# Nanobody substitutions at the TnpV interface

Target, TnpV from Bacillaceae: MKNTLTYFKNKKGQLIPEIQTSNDPKYARPLGKWGKMALKYLQETNPIRFMELQMNGTLQEKMHKINDQAADKFLLIFDQLVEKDPAPITEDVLVKTRHLNHLKLQAEEFVRNEIYESLASQIPNDPY

Starting nanobody (numbered sequentially, as is the target): EVQLLESGGGLVQPGGSLRLSCAASGRTSVVLAMGWFRQAPGKGREFVATIYLYFDFTYYGDSVKGRFTISRDNSKNTAYLQMNSLRAEDTAVYYCAASKRAYGSVYNPEFYDYWGQGTQVTVSS

Folding the sequences together gives this model.
Amino acid sequence: MKNTLTYFKNKKGQLIPEIQTSNDPKYARPLGKWGKMALKYLQETNPIRFMELQMNGTLQEKMHKINDQAADKFLLIFDQLVEKDPAPITEDVLVKTRHLNHLKLQAEEFVRNEIYESLASQIPNDPY
Amino acid sequence: EVQLLESGGGLVQPGGSLRLSCAASGRTSVVLAMGWFRQAPGKGREFVATIYLYFDFTYYGDSVKGRFTISRDNSKNTAYLQMNSLRAEDTAVYYCAASKRAYGSVYNPEFYDYWGQGTQVTVSS
Repeated sequence: MKNTLTYFKNKKGQLIPEIQTSNDPKYARPLGKWGKMALKYLQETNPIRFMELQMNGTLQEKMHKINDQAADKFLLIFDQLVEKDPAPITEDVLVKTRHLNHLKLQAEEFVRNEIYESLASQIPNDPY
Repeated sequence: EVQLLESGGGLVQPGGSLRLSCAASGRTSVVLAMGWFRQAPGKGREFVATIYLYFDFTYYGDSVKGRFTISRDNSKNTAYLQMNSLRAEDTAVYYCAASKRAYGSVYNPEFYDYWGQGTQVTVSS
């Protein structure tokens, strides 16, 4: 392959090609927390797939799609949890905040697990 | 069942700053997000900013991003809008809004269940 690829090194010491991942300006924006989580998980658990997506130019689009879908899913699940287990009616702000923080953590865990399961289902069998 | 009371509006020179407050009262335990819209004379209501009360999520309209900061003090059931580097085009009536939902478009007025009466902000040119 004739190419102009450049490389950078990730936290695990792996060489990652630096290629243009999208010409679409809507993907030039910073990645949100869910997309960063997905990217880190992909890099750490399937560097071959990470490199494939980077080299074929779809990495940023895929990470942004995961990010936006996860953000929407988190809010939907949080609303469902609040509906089933509403915050107590109290003047004590700390009691209310602890309750809603527990529901937030439950929603975050669900969404995180969905991201990881989705990315893991794309991992081919390791020949070794 | 939730009432919103805005304060902090007034007259300010271009480049100046103002801080708006919105105090929620009544059944405030149902409120999950608070935000601000504004309406200039002859224009529609424009999204300004929203903060979720129990998450680290804030949203800003494009015209105010980098100049305005939304924050909250849950112990006072109050949201704040710090407006810096004010311009003549920021002149408007500013409305506080609150939602009992987390899911939805924060940019859409229909997301919000409760509204204040508004406070005037005037930036003299």

All structures and outcomes here are computed predictions, untested by experiment.

## CDR2 and CDR3 around target Leu75

The first trial made Y103V in CDR3, where the tyrosine lay against target Leu75 and Leu76 and hydrogen-bonded to Asp79 through its backbone. The variant was a weaker predicted binder than the starting design, which remained the template. No reliable pose emerged; valine was probably too short to cover the two leucines.

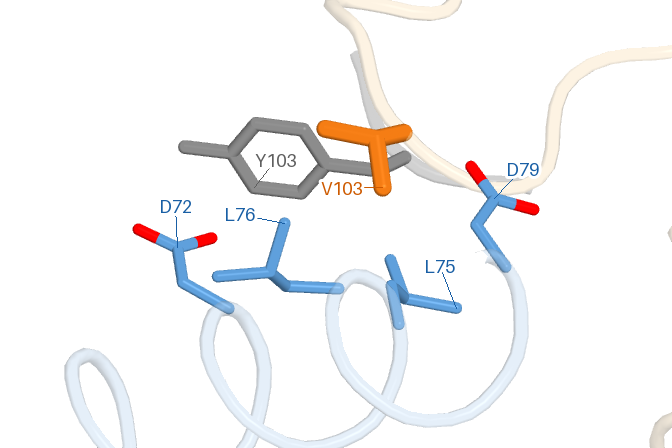
Y103V overlaid on the earlier pose near target Asp72, Leu75, Leu76 and Asp79, with the old side chain gray, the new one orange and target residues blue. Here and below, any dashes link polar atoms that lie close in one sampled model; the text counts only contacts that most of the models share.

F57Y altered a CDR2 ring that rested on target Phe74 and Leu75. In the model it left the binder better at binding, and it entered the template. Tyr57 kept only the Leu75 contact, so the contacts did not explain the gain.

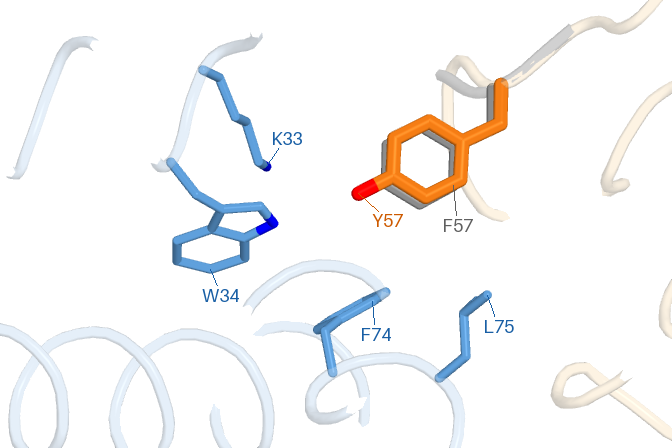
F57Y beside target Lys33, Trp34, Phe74 and Leu75.

Y52I and R101D changed residues that grazed target Leu75 and Asp79, respectively. The pair hurt predicted binding badly and was dropped. The complex could not be modelled with confidence. An aspartate near target Asp79 may have been repelled, although loss of the tyrosine could also have mattered.

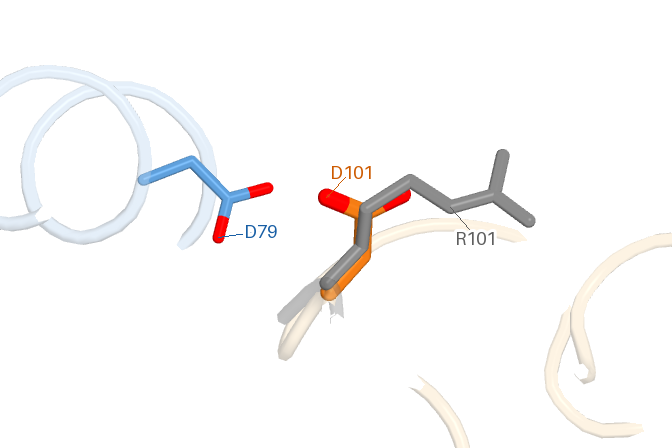
R101D overlaid on the earlier pose near target Asp79.

The next trial combined L53W, Y103S and G104R. Of the original residues, only Tyr103 had steady contacts, now including target Asp72. Together the substitutions greatly weakened the modelled interaction, and the template stood. No dependable pose was found. Serine, like valine, shortened position 103, but the two bulky additions might also have distorted the loops.

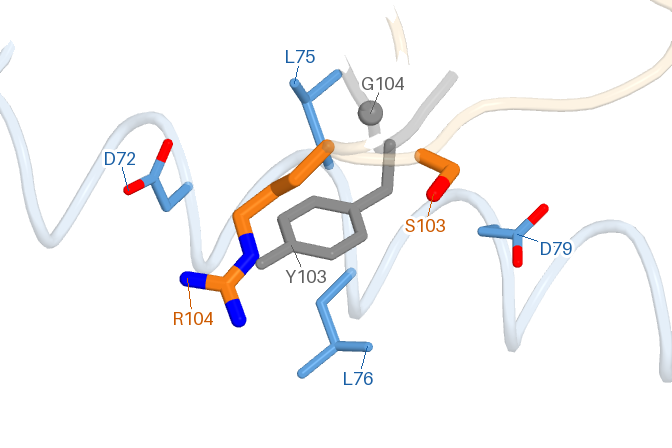
Y103S and G104R with target Asp72, Leu75, Leu76 and Asp79.

## Target Leu100 and the binder's three loops

Y54F removed the hydroxyl from a CDR2 ring lying on target Leu100. Introducing it left predicted affinity about the same, and it was not retained. Phenylalanine made the same contact, suggesting that the ring mattered more than the hydroxyl.

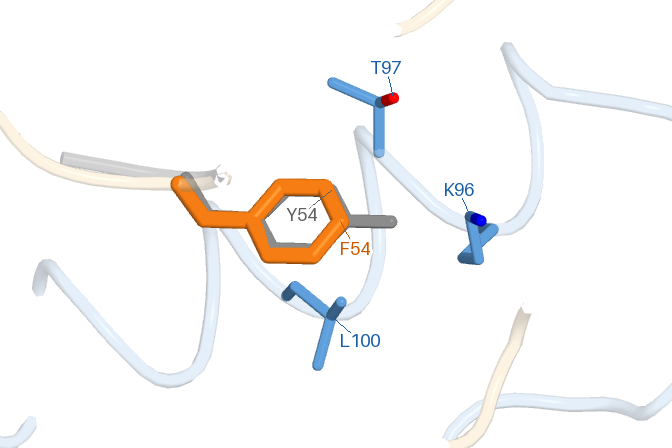
Y54F near target Lys96, Thr97 and Leu100.

Y54F was then combined with T28K and Y103R. Thr28 had only brushed target Lys96, while Tyr54 lay on Leu100 and Tyr103 spanned Asp72, Leu75 and Leu76. This variant was a stronger predicted binder and became the template. Arg103 formed a salt bridge with target Asp72 while preserving the leucine packing and the backbone bond to Asp79, a plausible benefit of a long chain with a charged tip. Phe54 added target Thr97 and a backbone bond to Lys104. In CDR1, Lys28 reached target Ile89, and the backbones of Gly26 and Arg27 bonded to Lys96 and Thr90, respectively. No single substitution could be credited.

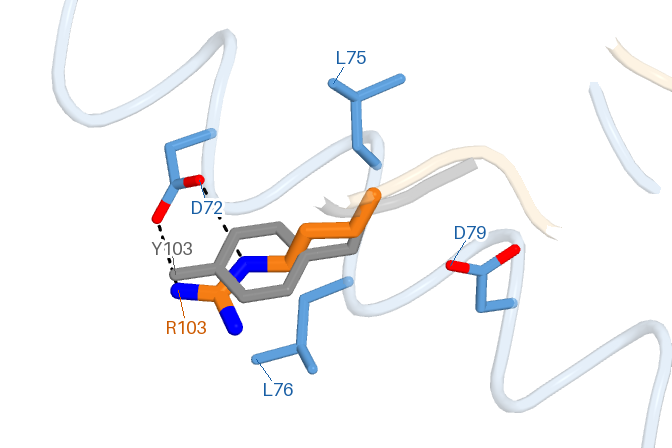
Y103R with target Asp72, Leu75, Leu76 and Asp79.

L32T, Y57D and R103G came next. Leu32 had contacted target Phe78 and Leu100, Tyr57 had skimmed Trp34, Ala71 and Leu75, and Arg103 had held the salt bridge. In the model the set left the binder far worse at binding, and it was discarded. No convincing pose remained, probably because both nonpolar packing and charge pairing had been stripped away.

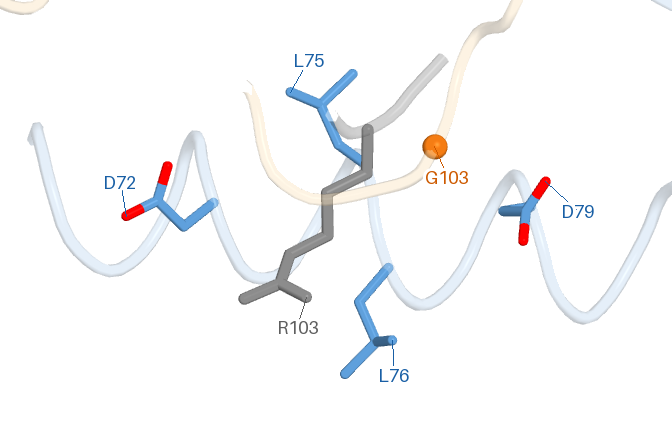
R103G with target Asp72, Leu75, Leu76 and Asp79.

G26H and R27T altered CDR1, where Gly26 bonded to target Lys96 and Arg27 lay along Ile89, Thr90 and Glu91. The change hurt predicted binding and was not kept. His26 barely reached target Glu91, and Thr27 made only a backbone bond to Lys96. Binder Ser29, Leu32 and Asn77 also lost contacts, suggesting that the loop had shifted.

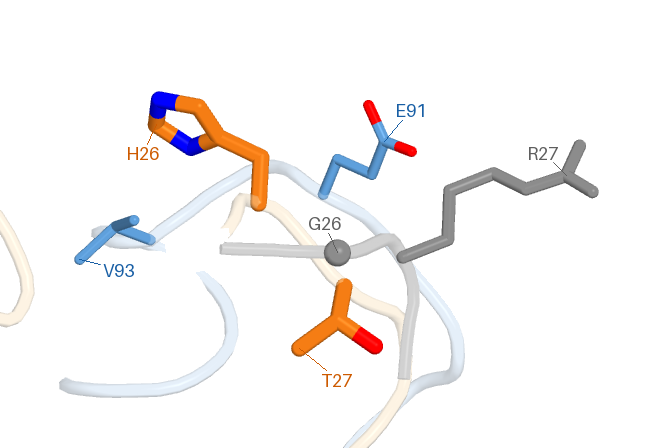
G26H and R27T near target Glu91 and Val93, with the old binder overlaid on the new pose.

Another trial joined R27N, R101K and A102W. Arg27 had lined the same target loop, Arg101 had grazed Asp79, and Ala102 had touched Leu75 and bonded to Asp79 through its backbone. The combination sharply weakened the predicted interaction, leaving the template unchanged. The pose was uncertain. Tryptophan may have crowded the target helix, and asparagine may have been too short to replace Arg27.

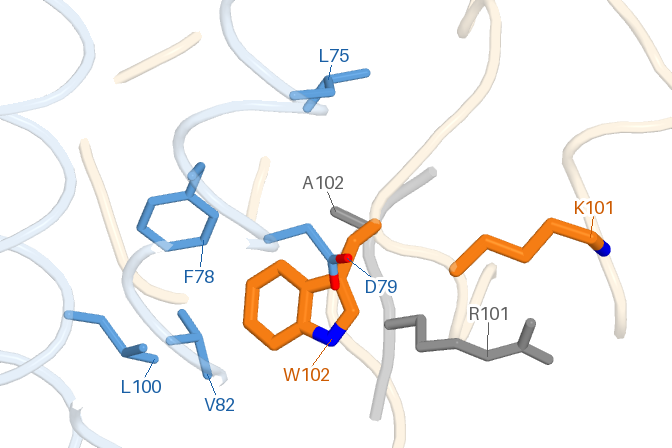
A102W and R101K near target Leu75, Phe78, Asp79, Val82 and Leu100.

## CDR2 along the target helices

A33V, F55V and K100R involved just one contact residue, Phe55, which touched target Phe74, Leu75, Phe78 and Lys104. Introducing the three increased predicted affinity, and all were carried forward. Val55 touched only Phe74, while Val33 and Arg100 made no lasting contact. However, binder Tyr52 now packed against target Leu75, and Phe54 against Phe78. The smaller valine may have let these rings settle closer, though its effect was not isolated.

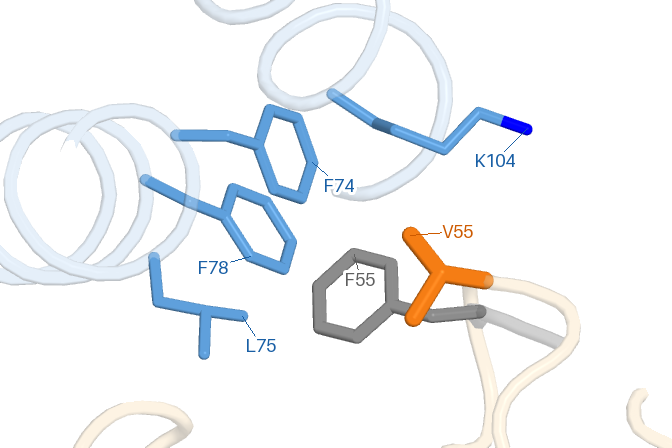
F55V with target Phe74, Leu75, Phe78 and Lys104.

F54Y and R103Y restored two starting residues. Phe54 had contacted target Phe78, Thr97, Leu100 and Asn101, and Arg103 had paired with Asp72. The variant was a far weaker predicted binder and was set aside. Tyr103 kept the leucine contacts and backbone bond but lacked the salt bridge, the likeliest cause given that the exchange at 54 had earlier been neutral. Tyr54 lost target Asn101, and binder Ser29 and Asn77 lost contacts with Lys96 and Val93.

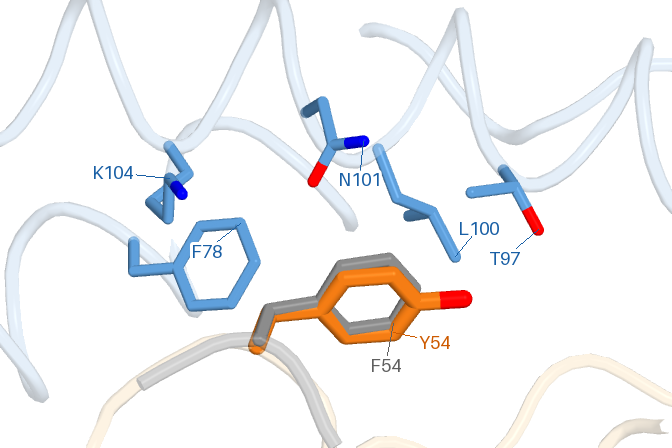
F54Y near target Phe78, Thr97, Leu100, Asn101 and Lys104.

F54Y was next paired with Y57R, replacing the tyrosine that lightly touched target Trp34, Ala71 and Leu75. In the model the pair left the binder better at binding, and it became the template. Arg57 packed against target Ala71 and Leu75 and hydrogen-bonded to the Ala71 backbone. That anchor probably supplied the gain, since Tyr54 added no contact and gave up Thr97, while binder Ser29 lost its backbone bond to Lys96. The result also pointed to R103Y as the main fault in the preceding trial.

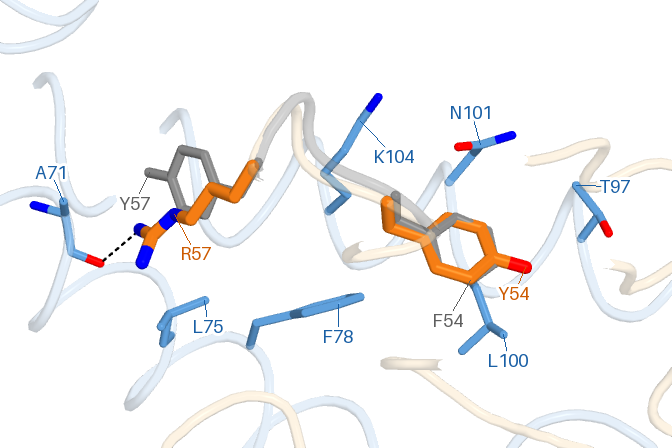
F54Y and Y57R with target Ala71, Leu75, Phe78, Thr97, Leu100, Asn101 and Lys104.

## CDR1 near target Ile89 and Leu100

K28Y and L32E replaced the lysine on target Ile89 and the leucine on Phe78 and Leu100. The change severely hurt predicted binding and was rejected. The binder adopted a different pose, with Tyr28 against target Asp79 and Val82 and hydrogen-bonded to Glu83. Glu32 had no steady partner, plausibly because a carboxylate suited the nonpolar patch poorly.

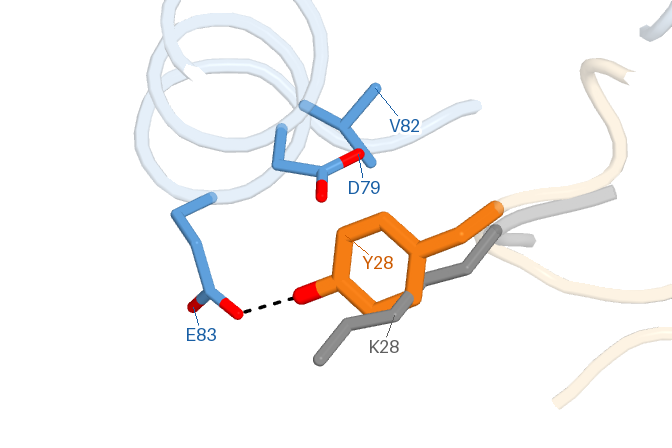
K28Y near target Asp79, Val82 and Glu83, with the old binder overlaid on the new pose.

V30L and Y52L changed residues resting on target Leu100 and Leu75, respectively. Together they greatly weakened the modelled interaction, so the template was kept. No trustworthy pose was obtained. As with Y52I, an aliphatic side chain may have been a poor stand-in for the ring.

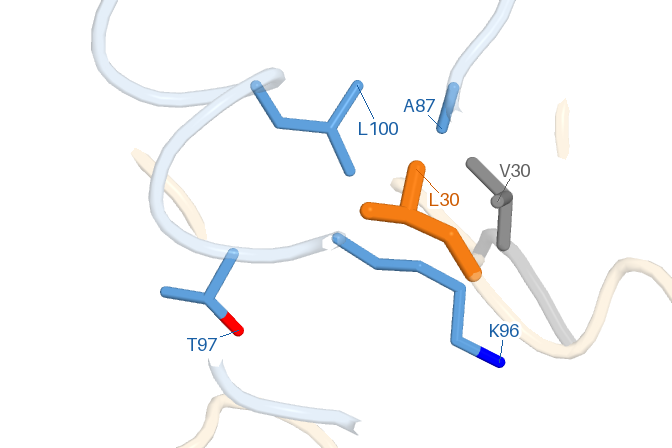
V30L overlaid on the earlier pose near target Ala87, Lys96, Thr97 and Leu100.

V30L was also tried alone, lengthening the side chain on target Leu100. Introducing it decreased predicted affinity, and it was not adopted. Leu30 left Leu100 for target Val82 and Ala87, apparently fitting the valine's space poorly, although binder Ser29 regained its backbone bond to Lys96. The milder loss suggested that Y52L had added to the earlier damage.

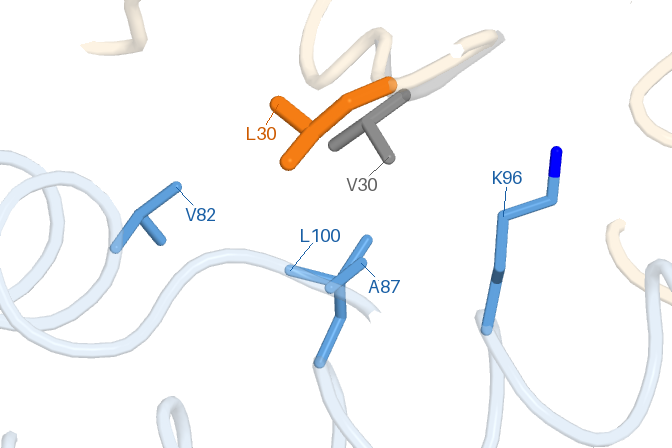
V30L with target Val82, Ala87, Lys96 and Leu100.

## The complete interface

The best design carried T28K, A33V, F55V, F57R, K100R and Y103R. It had a confidently modelled interface and was predicted to bind far better than the starting nanobody.

Final sequence: EVQLLESGGGLVQPGGSLRLSCAASGRKSVVLVMGWFRQAPGKGREFVATIYLYVDRTYYGDSVKGRFTISRDNSKNTAYLQMNSLRAEDTAVYYCAASRRARGSVYNPEFYDYWGQGTQVTVSS

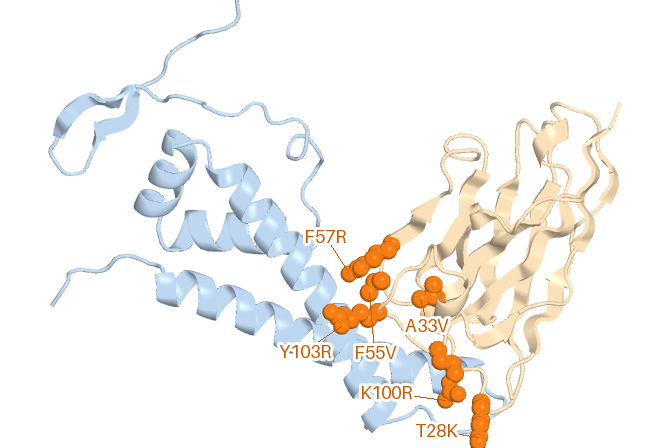
The final complex, with the target pale blue, the binder pale orange and side chains differing from the start as orange spheres.

The predictions favored covering the target's nonpolar helical surface while anchoring its edges with long polar side chains. Binder Arg103 crossed target Leu75 and Leu76 to reach Asp72, the backbones at 102 and 103 bonded to Asp79, and Arg57 reached the Ala71 backbone. Between the edges, the preferred binder residues were tyrosine at 52 on target Leu75, either tyrosine or phenylalanine at 54 and leucine at 32 on Phe78 and Leu100, and compact valines at 30 and 55. Binder Gly26, Arg27 and Lys28 held CDR1 along target Ile89 to Glu91 and Lys96.

The predictions disfavored short side chains at binder position 103 and leucine at 30. On evidence from combined substitutions only, they also argued against shortening Arg27, removing the ring at 52, adding bulk at 102, or placing acidic residues at 32, 57 or 101.